# Side-chain replacements in a minibinder for a DUF7768 domain-containing protein

Our target is a DUF7768 domain-containing protein from Nitrobacteraceae.

Target sequence: MQSIKLVVLESPYAGAVNDNVAYARRCLKDCALRGESAQASHLLLTQVLDDTKPDERALGIALGLAWREAAHYSVFYTDRGWSNGMQDALKSALEEKRPFKLRALDGSVKFPNPYLLPLNLYEAVDHSKAPANDA

Starting binder: QILEEFLEDLTEEEPEFVEFIIKVLAFYFGYKPPKGKIVPKNKSKKIRKKVIKTIKKELKEWRLGKGDELTFNPDDFLQ

Predicted starting complex, target first:
């Protein structure tokens, strides 16, 4: 095994929490079988921090961010769709230019809602006229 | 406009995949709502060629695979 990777596992949590935790466990096993040492907050921090308490929610976010900065890449498991948390994590990875993977356990990768990534590549690639406007 | 025609050709094949890759590449080439940062115009042809080449490569690999994983490393695009 040439190298074990440290990864951040991204999957949904809020909503159908029990189903999402069961799904996260399947995702964690998938990471393990691939030689990825995954941090899965839904299986760790949410078990001990109370997300309804503002200071504990803020602490969980800060601890999750530290893992994202240390990890080799983030892995997004998309079988159950894209939660707001997953979309925020993807936006952060894109803005910070951190590597990531999209995965599906069953079938094909599901892509996020395109309106949640409202970038217009036409403005970034070529402007035969005026520059792109500021937002 | 040339990019729009290119995108229309590609989206006929795999529209969700192509749209996602295009948005990822926009982020990697430093495109953000302007905060005083503008892509230099003399680099736009190189950026367009790199974007097109990257999209074709990723689409071919994705079609040949199971479609169950997609990898994005920023170093592949920022050099």
């Amino acid at each position: 095994m040439q190298s074990i990777k440290l990864v951040v596992l991204e999957s949904p949590y809020a909503g159908a929490v029990n189903d999402n935790v069961a799904y996260a466990r399947r995702c964690l096993k998938d990471c393990a079988l691939r030689g990825e040492s995954a941090q899965a907050s839904h299986l760790l921090l949410t078990q001990v921090l109370d997300d309804t308490k503002p200071d504990e929610r803020a602490l969980g976010i800060a601890l999750g961010l530290a893992w994202r900065e240390a990890a080799h890449y983030s892995v997004f498991y998309t079988d159950r769709g894209w939660s707001n948390g997953m979309q925020d994590a993807l936006k952060s990875a894109l803005e910070e230019k951190r590597p990531f993977k999209l995965r599906a356990l069953d079938g094909s990768v599901k892509f996020p809602n395109p309106y949640l990534l409202p970038l217009n590549l036409y403005e970034a690639v070529d402007h035969s006229k005026a520059p792109a406007n500021d937002a | 406009q040339i990019l729009e025609e290119f995108l229309e050709d590609l989206t006929e094949e795999e529209p969700e995949f192509v749209e996602f890759i295009i948005k990822v590449l926009a982020f990697y080439f430093g495109y953000k709502p302007p905060k005083g940062k503008i892509v230099p115009k003399n680099k736009s042809k190189k950026i367009r060629k790199k974007v097109i080449k990257t999209i074709k490569k990723e689409l071919k690999e994705w079609r040949l695979g199971k479609g169950d994983e997609l990898t994005f490393n920023p170093d592949d695009f920022l050099q």

Every structure and effect we discuss comes from computer prediction rather than measurement.

## Lys23His

We begin in the binder's second helix with Lys23His. The lysine hydrogen-bonds to the backbone of target Pro114 and rests against both Pro114 and Leu117.

Seemingly, the variant's predicted affinity is higher than that of the starting design, so it becomes the parent sequence, the one we build on. His23 keeps only the packing against Pro114, the binder shifts, and its Ile22 leaves target Leu121. These losses do not explain the gain.

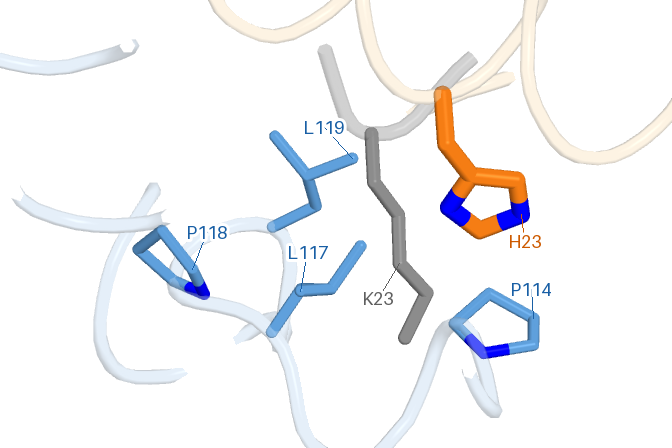
Lys23His, with the old side chain gray, the new one orange, and target Pro114, Leu117, Pro118 and Leu119 blue. Each close-up shows one of several predicted models, with close polar atoms joined by dashes; only those that persist from model to model count as bonds in the text.

## Phe17Leu and Pro34Lys

In the same helix, Phe17 leans on target Phe111, while Pro34, in the binder's first strand, has no steady partner.

Owing to these two replacements, the modelled complex strengthens, and we keep both. Leu17 still meets Phe111, and Lys34 makes no lasting contact. Leucine may fit the ring better, but we cannot credit either change alone.

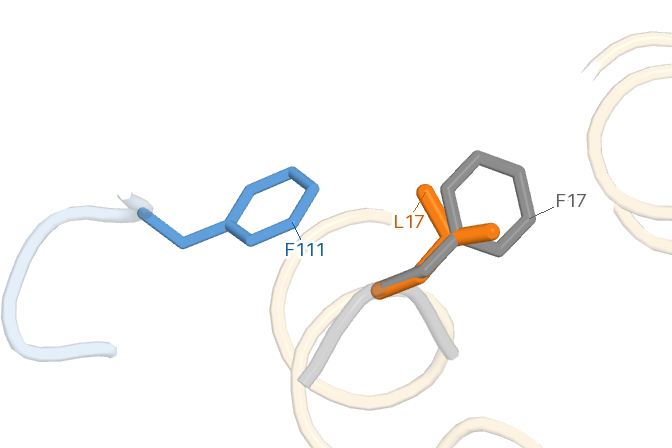
Phe17Leu beside target Phe111.

## Leu17Ile and Lys35Asn

This step changes the leucine against target Phe111 and a binder loop lysine with no stable contact.

The likely effect, as computed, is weaker binding. Ile17 still reaches Phe111; binder His23 gains target Leu117, while binder Leu70 loses target Leu102. Isoleucine branches close to the backbone and may suit the helix less well, though the loop change could contribute.

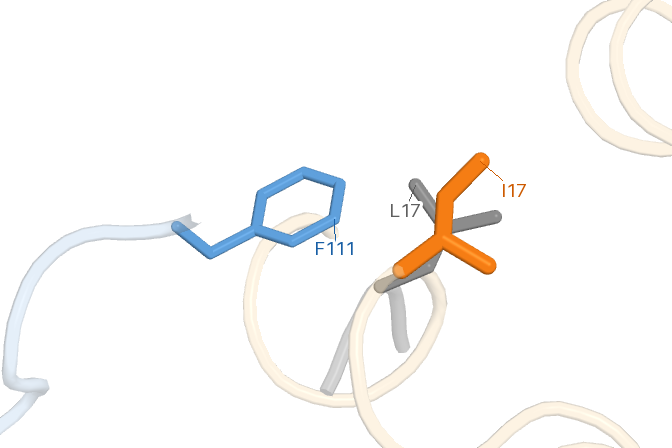
Leu17Ile beside target Phe111.

## Gly67Lys

Gly67, in a binder loop, shares a backbone hydrogen bond with target Val109.

With lysine here, predicted binding worsens. Lys67 finds no steady partner, and neighboring Asp68 trades its backbone bond to target Ala104 for a salt bridge to target Arg34. Some packing against target Leu94 and Leu102 also goes. In this parent sequence, the new contacts apparently fail to repay the losses.

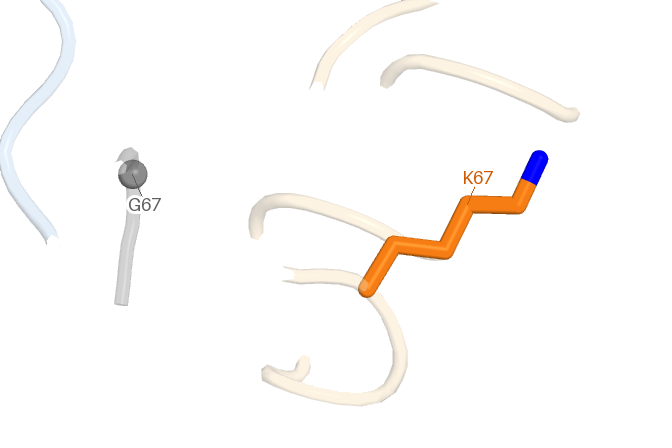
Gly67Lys, with the old binder laid onto the new pose and no target residue near enough to draw.

## Leu70Phe

In the binder's third strand, Leu70 pairs its backbone with target Leu102 and sets its side chain against Leu102 and Phe111.

The phenylalanine variant is predicted to bind far more weakly than the parent sequence. Those contacts all survive, although binder Phe27 loses target Pro118. The partners alone say little about so large a drop; perhaps the rigid ring fits awkwardly.

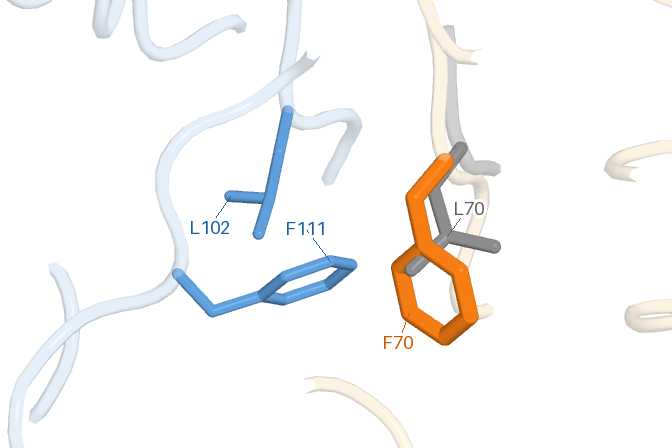
Leu70Phe with target Leu102 and Phe111.

## Lys35Phe

Now the binder's loop residue Lys35, which has no regular contact with the target, becomes aromatic.

The variant's computed affinity appears far lower than that of the parent sequence. Phe35 only grazes target Tyr115, the binder moves, and its Phe27 leaves target Pro118. The hydrophobic ring may favor a poorer placement while burying little of itself.

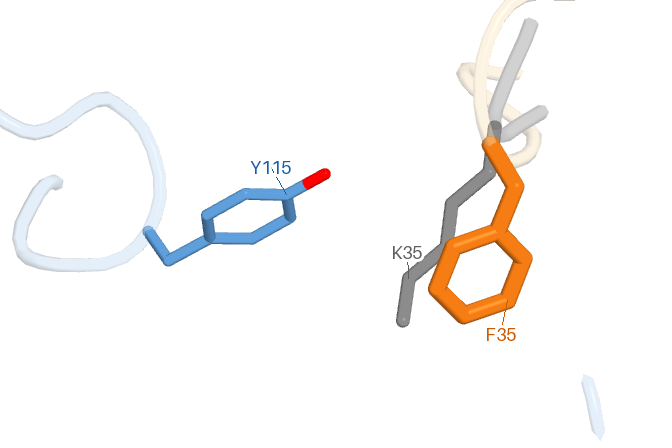
Lys35Phe near target Tyr115, with the old binder laid onto the new pose.

## Leu17Val and Phe20Trp

Both replacements lie in the binder's second helix. Leu17 touches target Phe111, and Phe20 nestles among target Leu90, Phe100, Leu102, Phe111 and Pro112.

Owing to this pair, the predicted complex weakens greatly. The binder cannot be placed reliably, so we have no new contacts to read. Tryptophan may overfill the hydrophobic site, and valine may cover Phe111 poorly.

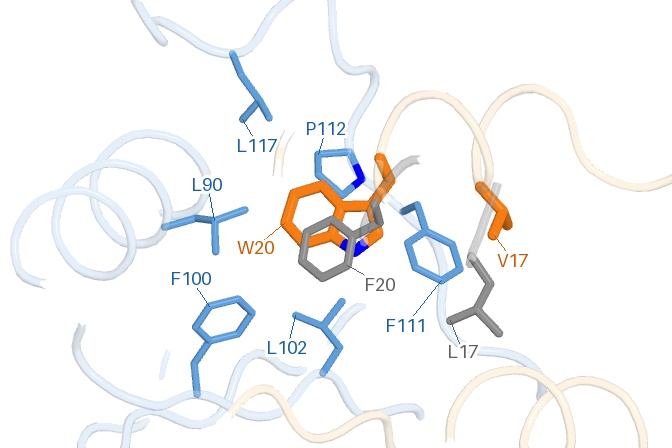
Phe20Trp and Leu17Val with target Leu90, Phe100, Leu102, Phe111, Pro112 and Leu117.

## Leu17Trp

Here we change only the binder's Leu17, which lies against target Phe111.

The expected effect is much weaker binding, and no trustworthy arrangement emerges. Since both phenylalanine and leucine are accommodated here, the double ring is plausibly too bulky.

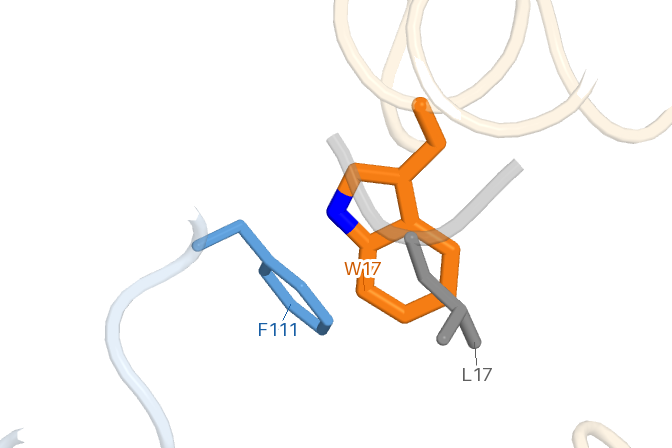
Leu17Trp beside target Phe111, with the variant laid onto the earlier design's pose.

## Asp68Asn and Pro74Leu

The binder's loop residue Asp68 bonds through its backbone to target Ala104. Pro74, in its fourth helix, sits against target Lys97, Arg98 and Pro99.

As a consequence of these replacements, modelled binding worsens sharply. Asn68 keeps the backbone bond, but Leu74 reaches only Lys97, and binder Phe20 loses target Leu90. Losing proline's compact fit could be responsible, as could removing a negative charge near target arginines.

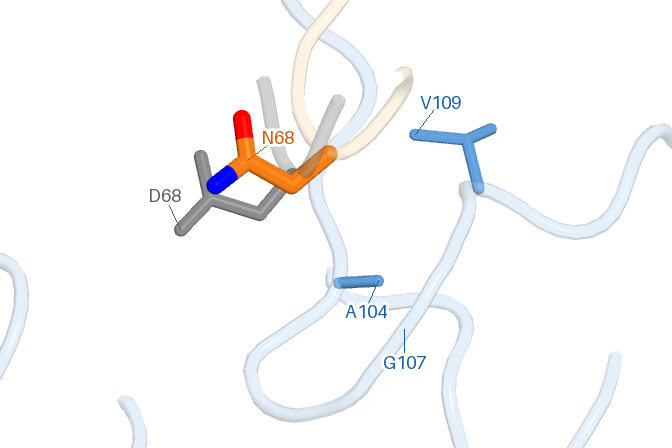
Asp68Asn with target Ala104, Gly107 and Val109.

## Gly67Val and Leu70Met

This step changes the loop glycine bonded to target Val109 and the strand leucine touching target Leu102 and Phe111.

This variant's predicted binding is weaker than that of the parent sequence. In a shifted pose, Val67 keeps the bond and adds one to target Ser108. Met70 retains its backbone pairing and Phe111, but its side chain exchanges Leu102 for Val109. Flexible methionine may fit less snugly, or valine may strain the loop.

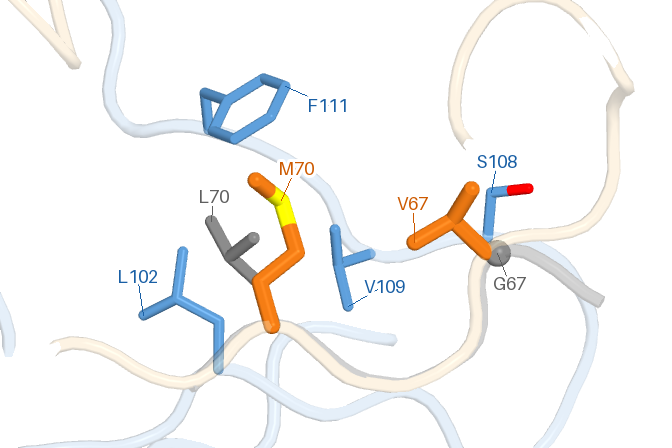
Leu70Met and Gly67Val with target Leu102, Ser108, Val109 and Phe111.

## Lys66Pro and Phe72Tyr

The binder's loop residue Lys66 just brushes target Ser108. In its third strand, Phe72 meets target Phe100 through both backbone hydrogen bonding and packing.

The variant's affinity comes out far lower in the prediction, with no dependable pose. Tyrosine's hydroxyl may be costly to bury, or proline may distort the loop leading into the strand.

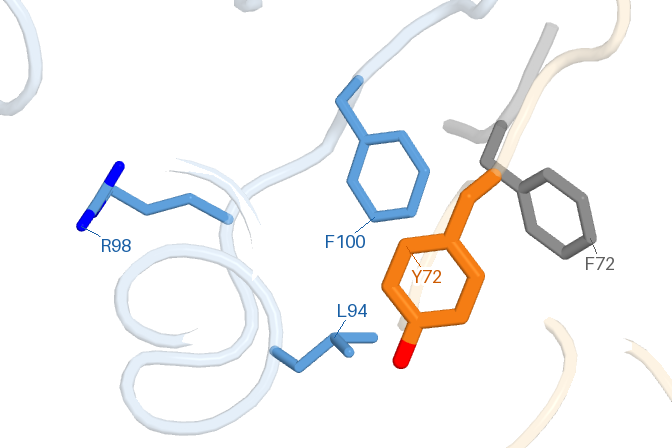
Phe72Tyr with target Leu94, Arg98 and Phe100.

## Phe20Leu, Phe72Leu and Pro74Leu

Three binder residues become leucine: Phe20 in the target's hydrophobic site, Phe72 against target Phe100, and Pro74 against target Lys97 through Pro99.

Owing to the three together, the computed complex weakens severely, and the binder's position becomes uncertain. Hydrophobic character alone seems insufficient without the original shapes, though we cannot say which matters most.

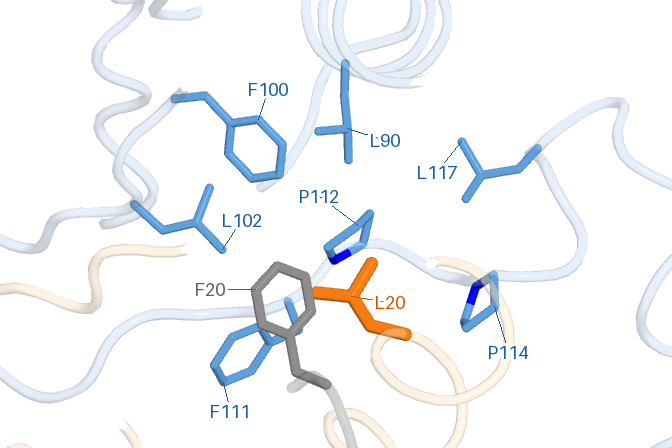
Phe20Leu amid target residues including Leu90, Phe100, Leu102 and Phe111.

## Lys32Pro, Pro33Ile and Leu70Phe

In the binder's first strand, Lys32 rests on target Leu121, and Pro33 skims target Leu121 and Tyr122. Binder Leu70 lies against target Leu102 and Phe111.

The predicted effect is weaker binding. Pro32 lets go, Ile33 settles on Tyr122, and Phe70 adds target Phe100 to its partners. Binder Tyr28 also gains target Lys97. The drop is smaller than with Leu70Phe alone, so the other replacements may partly compensate.

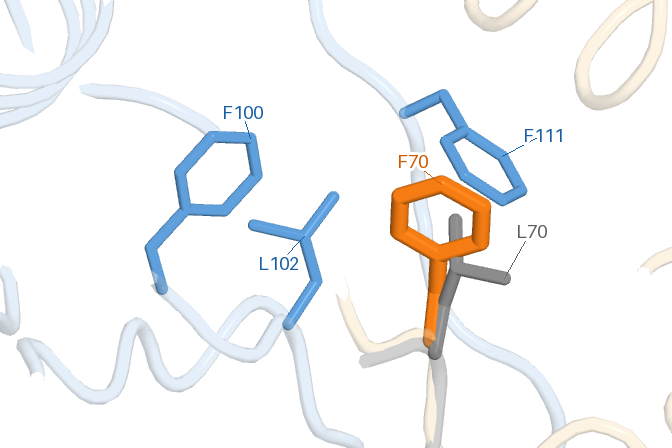
Leu70Phe with target Phe100, Leu102 and Phe111.

## Leu17Ser, Asp68Val and Phe72Tyr

This step spans the binder's helix, loop and strand, where Leu17, Asp68 and Phe72 meet target Phe111, Ala104 and Phe100, respectively.

With these replacements, expected binding worsens greatly, and no convincing pose remains. Hydroxyl groups at two hydrophobic contacts are a plausible cause, although the lost aspartate may also matter.

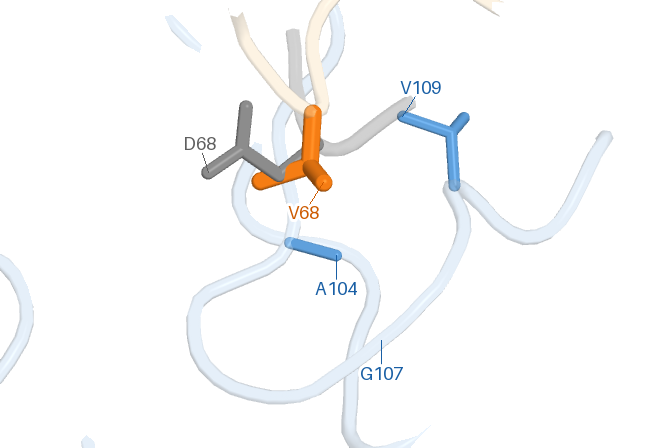
Asp68Val with target Ala104, Gly107 and Val109.

## Phe20Asn and Tyr28Val

Back in the binder's second helix, Phe20 fills the site around target Phe100 and Phe111, and Tyr28 covers target Leu94.

This variant's modelled binding is far weaker than that of the parent sequence, and its placement is unresolved. Small, polar asparagine probably leaves the site unfilled, while valine may fall short of Leu94.

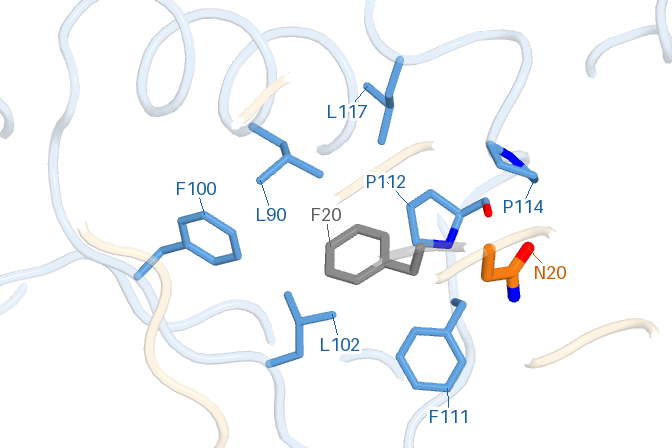
Phe20Asn, laid onto the earlier design's pose, amid target residues including Leu90, Phe100, Leu102 and Phe111.

## Leu17Ile, Glu19Asp and Ile38Leu

These replacements are all conservative. The binder's helical Leu17 and Glu19 touch target Phe111 and Pro114, respectively; Ile38, in its second strand, has no steady contact.

Predicted affinity appears far lower. Ile17 keeps Phe111, Asp19 hardly reaches Pro114, and Leu38 stays unengaged. The helix gains target Leu117 and Leu121, but binder Leu70 loses its packing against target Leu102, as in the earlier Leu17Ile step. Isoleucine and aspartate both favor helices less than the residues they replace, so their costs may add up.

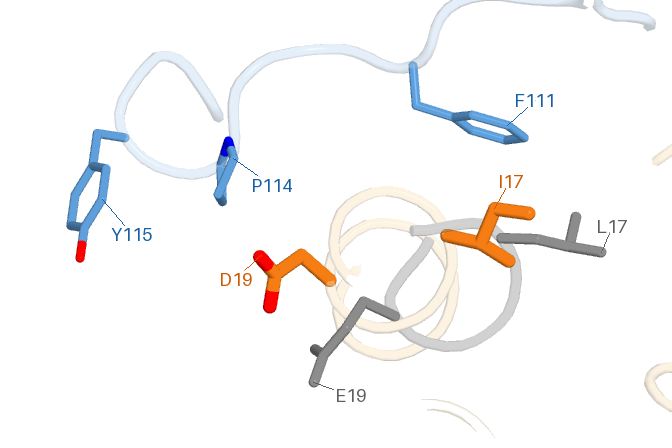
Glu19Asp and Leu17Ile with target Phe111, Pro114 and Tyr115.

## Glu19Ser, Pro33Ile and Gly67Lys

On the binder, helical Glu19 rests on target Pro114, strand residue Pro33 skims target Leu121 and Tyr122, and loop residue Gly67 bonds to target Val109.

Owing to this trio, the modelled complex strengthens, and we carry all three forward. Ser19 keeps Pro114, Ile33 grazes Leu121, and Lys67 has no steady partner. As the binder shifts, its His23 moves from Pro114 to target Leu117 and Leu119, and its Phe27 also gains Leu119. This packing may outweigh the lost backbone bonds to target Val109 and Ala104. Remember that Gly67Lys alone lowers predicted binding, so its companions appear to offset or alter its effect.

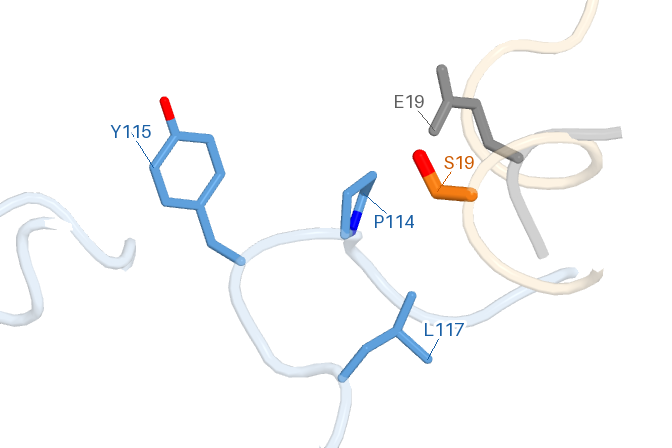
Glu19Ser with target Pro114, Tyr115 and Leu117.

## Thr71Ser

Thr71, in the binder's third strand, both hydrogen-bonds to target Lys101 and lies against it.

The likely effect, in the prediction, is weaker binding than with the new parent sequence. Ser71 keeps the bond but loses the packing, while binder Asn73 gains target Pro99. Threonine's methyl group probably helps by covering the lysine's carbon chain and favoring the strand shape.

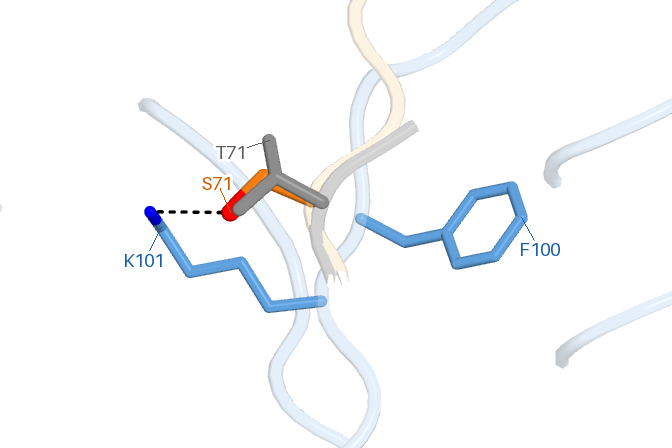
Thr71Ser with target Phe100 and Lys101.

## The resulting design and what the predictions favor

The best design carries Phe17Leu, Glu19Ser, Lys23His, Pro33Ile, Pro34Lys and Gly67Lys. Its interface is modelled with confidence, and its predicted binding is far better than at the start.

Final binder: QILEEFLEDLTEEEPELVSFIIHVLAFYFGYKIKKGKIVPKNKSKKIRKKVIKTIKKELKEWRLGKKDELTFNPDDFLQ

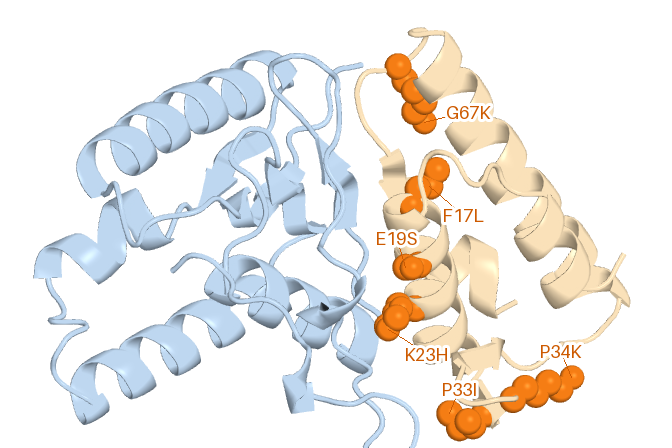
The final complex, with the target pale blue, the binder pale orange, and side chains that differ from the start as orange spheres.

So what does this target want? The predictions favor a binder helix with a closely fitted hydrophobic face: phenylalanine at 20 in the central site, leucine at 17 against target Phe111, and Val24, Phe27 and Tyr28 around target Leu94. Binder His23 and Phe27 extend that face to target Leu119.

They also favor a binder strand whose backbone pairs with target Phe100 and Leu102, carrying leucine at 70, threonine at 71 and phenylalanine at 72, followed by proline at 74. Just before it, acidic Asp68 and Glu69 face the target's basic patch of Arg34, Lys101 and Arg103, although no step isolates their contribution.

The predictions argue against tryptophan at 17, phenylalanine at 35 or 70, and serine at 71. Every combination that replaces binder Phe20, Phe72 or Pro74 also fares far worse, so the safer course is to preserve those shapes and explore around the edges of the interface.